The target is a carboxypeptidase-like protein from Marinilabiliaceae, possibly a single domain of it.

Target sequence: MKTFVLSIALVTFSFINTFAGTENPGEPAAVNTCISGIIIDQNTGEALTGVEVKLNGSETKTYTDFDGKFVFNQVKPGKYSVEANIISYQPIVRSVSVNPNELHALNLQLNNVGEE

Starting binder sequence: SEEEALIAAFAAALRGFLEKMREAFRSSENRRRLVRRRARQIERRPEERSRRLRERMREIFEDFIPGAGEEFERYYEEEKRAIERERAAAAQ

Every structure and outcome below is a computed prediction, and none has been measured in an experiment.

What happens when the binder's Arg87, in helix 5, undergoes the mutation Arg87Asn?

Result: Predicted binding is reduced. Arg87 forms a salt bridge with target Glu115, whereas the shorter, neutral asparagine makes no lasting contact. Binder Arg38 also loses its hydrogen bond to the backbone of target Thr49. The starting sequence remains the working design.

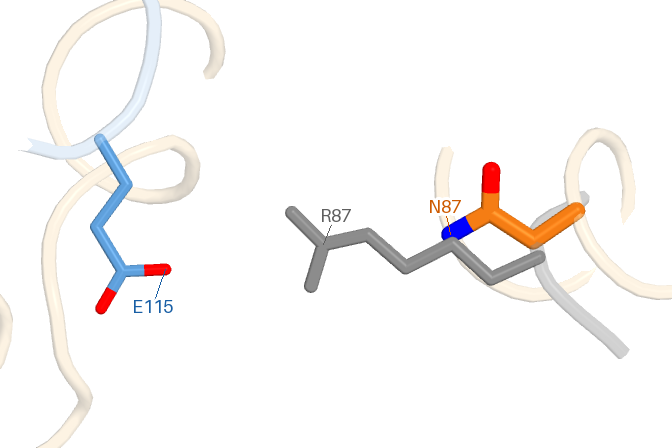
Arg87Asn beside target Glu115, with the old side chain in gray, the new one in orange and the target residue in blue. These views use one predicted model apiece and draw its polar contacts as dashes; only those that persist from model to model count as bonds in the text.

How does threonine fare at the same position, in Arg87Thr?

Result: The modelled interface deteriorates, and the binder can no longer be placed reliably on the target. Both replacements are short and uncharged, which suggests that pairing with target Glu115 takes arginine's reach and positive charge. Arg87 stays.

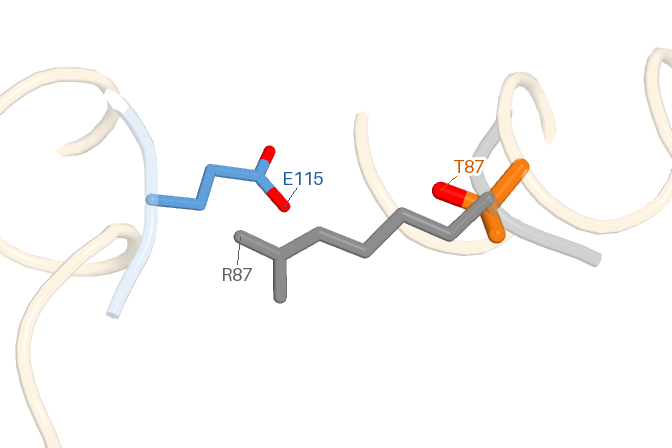
Arg87Thr laid onto the earlier design's pose, with target Glu115.

What does Phe10Arg do in helix 1 of the binder?

Result: Predicted binding is greatly reduced. Phe10 rests against target Ile87, and the variant has no dependable pose. A likely reason is that a charged group is a poor partner for isoleucine's hydrocarbon side chain. The mutation is dropped.

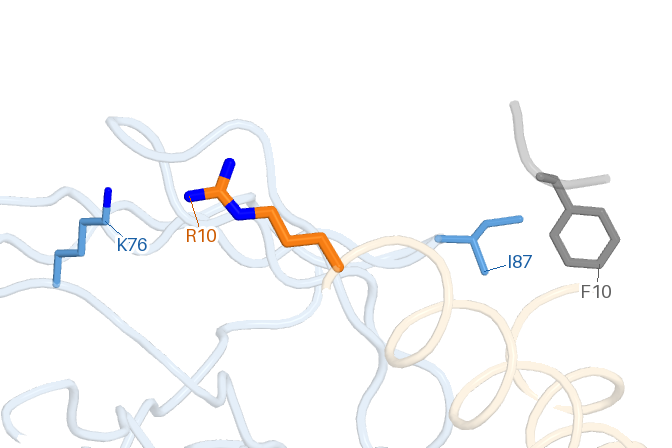
Phe10Arg laid onto the earlier design's pose, with target Lys76 and Ile87.

And an arginine one turn along that helix, Ala13Arg?

Result: This step reduces predicted binding. Ala13 only grazes target Tyr63, and with arginine the binder's placement becomes uncertain. There may be too little room for a long side chain, although so faint a contact cannot settle the matter. Ala13 is retained.

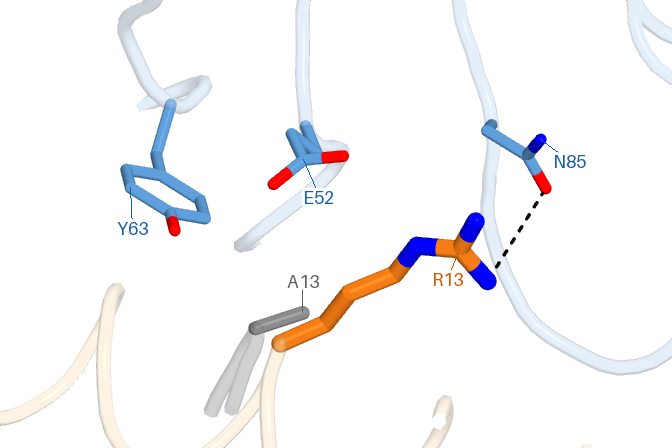
Ala13Arg with target Glu52, Tyr63 and Asn85.

What follows if Gln41Phe puts an aromatic ring on the binder's helix 3?

Result: The modelled interface deteriorates sharply. Gln41 hydrogen-bonds through its backbone to target Ser88, while the variant yields no trustworthy arrangement. Phenylalanine has the same backbone, so that bond alone does not explain the loss; perhaps the rigid ring crowds the target loop. The working design keeps Gln41.

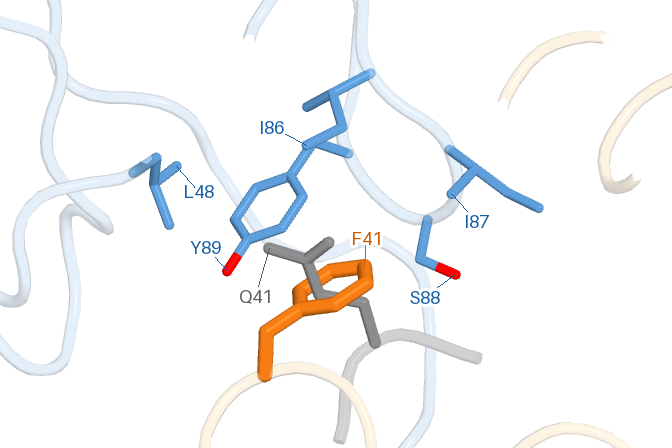
Gln41Phe with target Leu48, Ile86, Ile87, Ser88 and Tyr89.

How does the same helix respond to Arg38Met?

Result: Predicted binding is much reduced. Arg38 hydrogen-bonds to the backbone of target Thr49 and Gly50, and with methionine no clear binding mode emerges. Methionine is long and flexible but its side chain cannot donate hydrogen bonds, which is probably what this position requires. Arg38 stays.

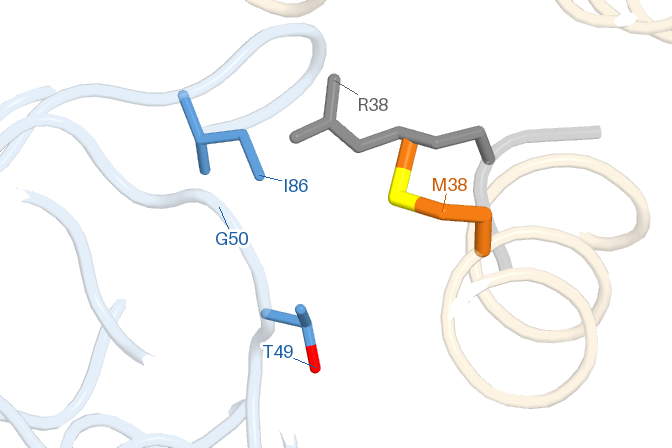
Arg38Met with target Thr49, Gly50 and Ile86.

What about Met21His, in the loop after the binder's first helix?

Result: The modelled interface improves. Met21 lies against target Asp65. Histidine preserves that contact and adds a hydrogen bond to the backbone of target Tyr63. Both target residues belong to a strand, and a polar ring plausibly suits its available backbone groups better than methionine does. Met21His enters the working design.

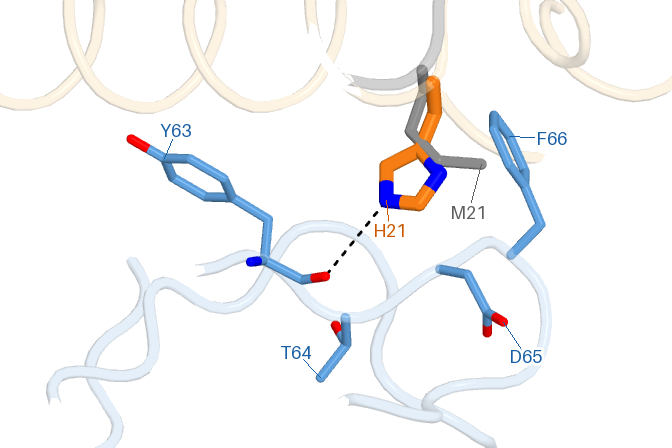
Met21His with target Tyr63, Thr64, Asp65 and Phe66.

What is the effect of removing a single methyl group from helix 1, with Ala13Gly?

Result: Predicted binding is greatly reduced. The alanine just brushes target Tyr63, yet without it the binder finds no reliable placement. That contact seems too slight to account for the change, and glycine's tendency to loosen helices may matter more. Taken with Ala13Arg, this suggests a need for a small residue that favors a helix, and alanine is kept.

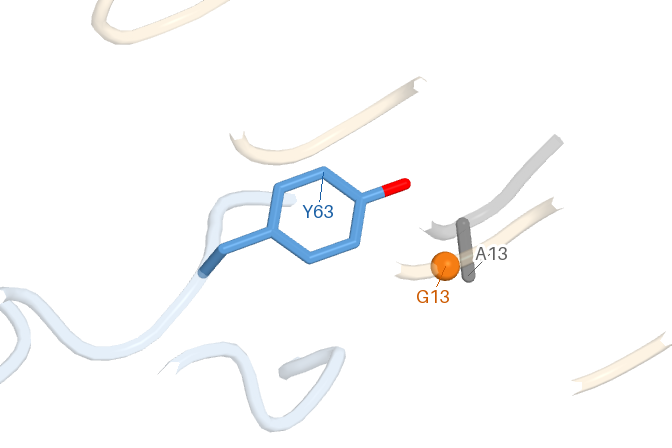
Ala13Gly beside target Tyr63.

What happens when Lys20Gln exchanges a charge for an amide at the end of helix 1?

Result: Predicted binding is improved. In the working design, Lys20 leans on target Tyr63. Glutamine does too, but it also sits against target Thr62 and hydrogen-bonds to both Thr62 and the backbone of Tyr63. An amide can donate and accept hydrogen bonds, which probably helps it engage this strand. Lys20Gln is carried forward with Met21His.

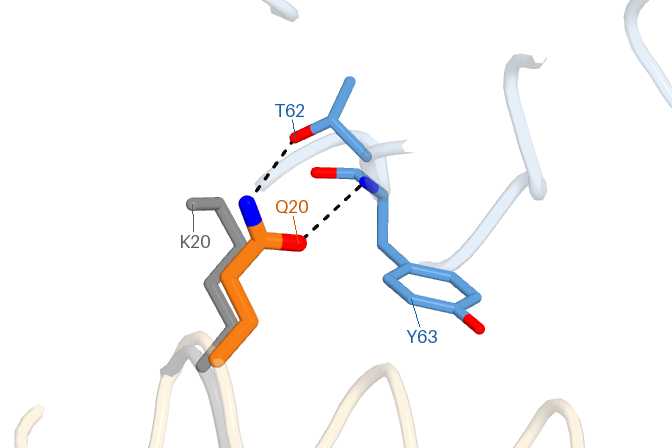
Lys20Gln with target Thr62 and Tyr63.

How does Asn30Asp, a change of charge with little change of shape, play out in helix 3?

Result: The modelled interface deteriorates severely. Like asparagine, aspartate touches target Phe66, and it adds a salt bridge to target Lys2, while binder Phe25 also comes to meet Phe66. However, binder Phe17 loses contact with Phe66, and binder His21 loses both its bond to the target's Tyr63 backbone and its contact with Asp65. The new charge pair seems to come at the cost of more useful interactions, and Asn30 stays.

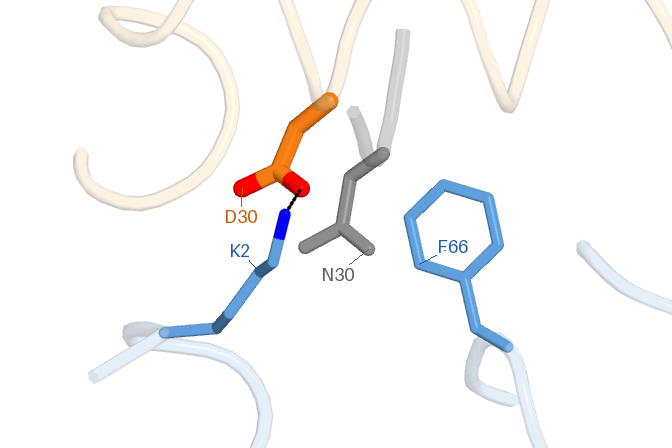
Asn30Asp with target Lys2 and Phe66.

What does a polar ring do at binder position 38, in Arg38His?

Result: Predicted binding is strongly reduced. Arginine hydrogen-bonds to the backbone of target Thr49, a residue that histidine scarcely reaches. Binder Arg37 gains a bond to the backbone of target Ala47, evidently without making up the difference. With Arg38Met, this implies that the position needs both length and a hydrogen-bond donor. The mutation is set aside.

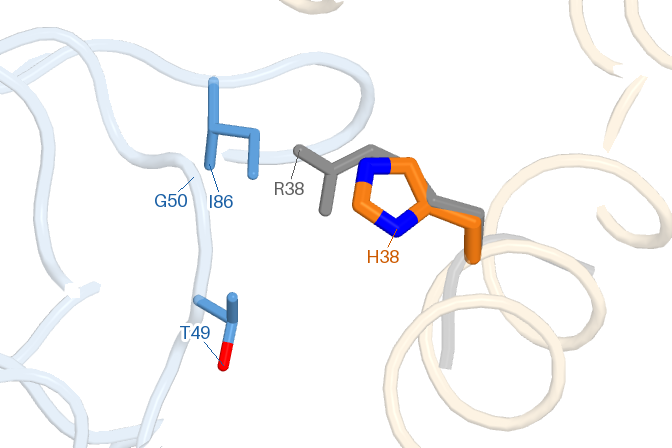
Arg38His with target Thr49, Gly50 and Ile86.

What if Phe17Ile swaps one hydrophobic side chain for another in helix 1?

Result: The modelled interface deteriorates greatly. Phe17 nestles among target Thr49, Gly50, Tyr63 and Phe66, whereas the isoleucine variant cannot be positioned with confidence. A broad, flat ring presumably spans these residues in a way that a smaller, branched side chain cannot. Phe17 remains.

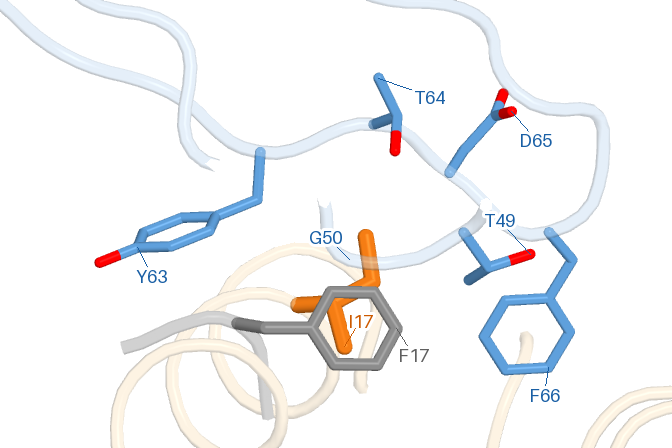
Phe17Ile with target residues including Thr49, Gly50, Tyr63 and Phe66.

How does Arg44Tyr fare at the end of the binder's helix 3?

Result: Predicted binding is essentially unchanged. Arg44 lies along target Asn112 and Glu115. Tyrosine keeps only the latter contact, but its backbone bonds to that of target Glu116. Elsewhere, binder Gln41 gains contact with target Ile87, and binder Arg37 loses its bond to the target's Phe66 backbone. Gains and losses appear to cancel, and the working design keeps Arg44.

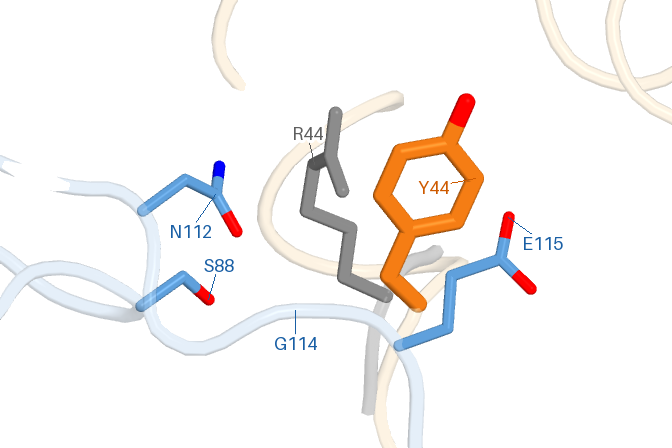
Arg44Tyr with target Ser88, Asn112, Gly114 and Glu115.

And Arg45Asn, next door in the binder's loop?

Result: Here predicted binding is reduced. Arg45 rests on target Ser88, and asparagine hydrogen-bonds to it instead. Meanwhile the salt bridge between binder Arg87 and target Glu115 disappears. That loss may outweigh the new bond, in keeping with the steps at position 87. Arg45 is retained.

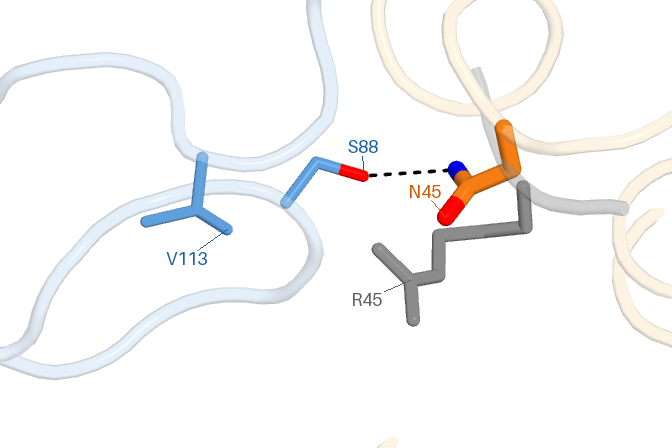
Arg45Asn with target Ser88 and Val113.

What comes of Arg37Gln, in the middle of helix 3?

Result: The modelled interface improves. Arg37 makes a salt bridge with target Glu46 and hydrogen bonds to target Thr49 and the Phe66 backbone. Glutamine instead hydrogen-bonds to the target's Glu46 and the backbone of Ala47 and Thr49, while fitting against Glu46 and Leu48. Binder Leu34 also gains contact with target Thr49, and binder Gln41 with target Ile87. The shorter amide may let the helix settle more snugly against the target. Arg37Gln joins the working design.

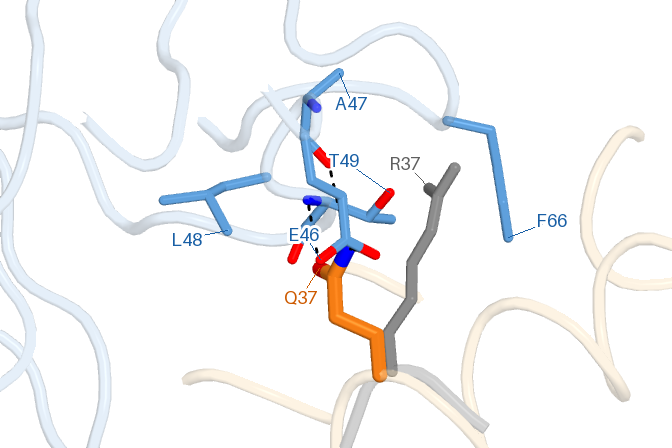
Arg37Gln with target Glu46, Ala47, Leu48, Thr49 and Phe66.

What does a negative charge do at binder position 20, through Gln20Glu?

Result: The modelled interface is about as good as before. Glutamate keeps glutamine's hydrogen bonds to target Thr62 and the Tyr63 backbone, and lies against Tyr63 as well as Thr62. Since lysine does less well, side-chain shape and hydrogen bonding seem to matter more than neutrality. Gln20 stays.

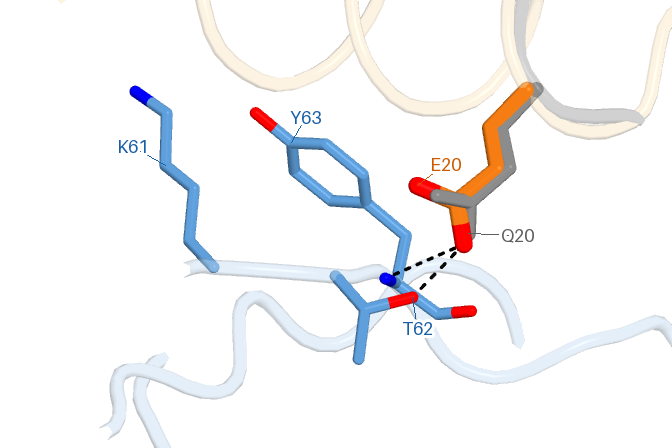
Gln20Glu with target Lys61, Thr62 and Tyr63.

What happens when Arg33Lys trades one positive side chain for another in helix 3?

Result: This step leaves predicted binding about unchanged. Both residues hydrogen-bond to the backbone of target Phe66, so either long donor appears to serve. The working design keeps Arg33.

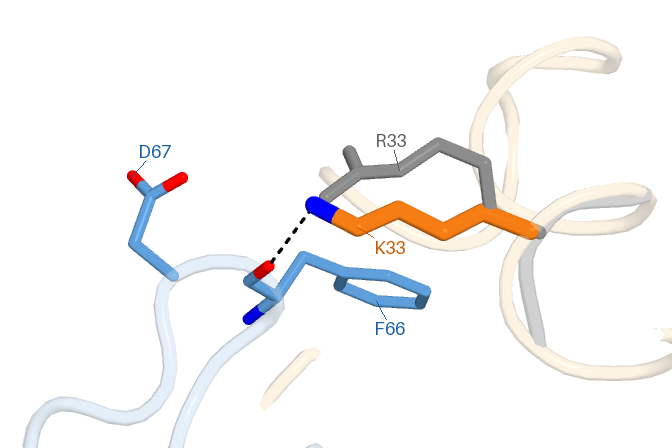
Arg33Lys with target Phe66 and Asp67.

The best design overall is Lys20Gln/Met21His/Arg37Gln. Its predicted binding is greatly improved over the start, and its interface is modelled with confidence.

Final binder sequence: SEEEALIAAFAAALRGFLEQHREAFRSSENRRRLVRQRARQIERRPEERSRRLRERMREIFEDFIPGAGEEFERYYEEEKRAIERERAAAAQ

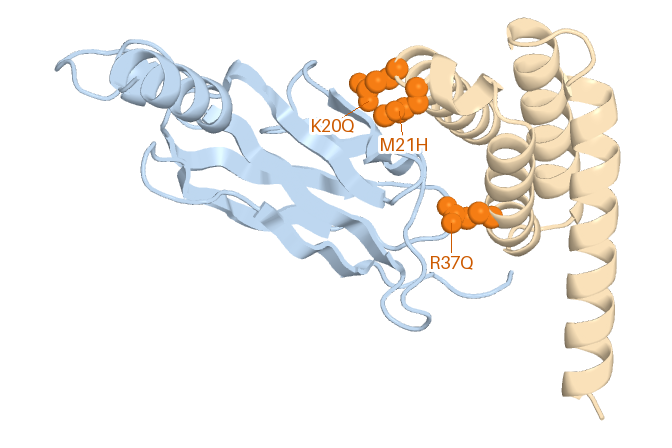
The whole final complex, with the target in pale blue, the binder in pale orange and the side chains of Lys20Gln/Met21His/Arg37Gln as orange spheres.

What, then, does this target want from a binder? The predictions favor aromatic rings on helix 1, with Phe10 against target Ile87 and Phe17 across target Thr49, Gly50, Tyr63 and Phe66, and a small, helix-forming alanine at position 13 between them. Around these they favor polar side chains that reach the target's backbone. Glutamine or glutamate at binder position 20 and histidine at 21 engage the strand around target Tyr63, while glutamine at 37 and arginine at 38 engage the loop around target Thr49. Binder Asn30, Gln41 and Arg45 are best kept, as is Arg87 for its salt bridge to target Glu115. There is more latitude at binder position 33, which accepts lysine, and at 44, which accepts tyrosine.

On the binder, the predictions disfavor giving up either aromatic ring, placing glycine or arginine at 13, aspartate at 30 or phenylalanine at 41, and replacing the arginines at 38, 45 and 87 with the shorter residues tried. They also favor judging each new salt bridge or hydrogen bond by what happens to the rest of the interface when it forms.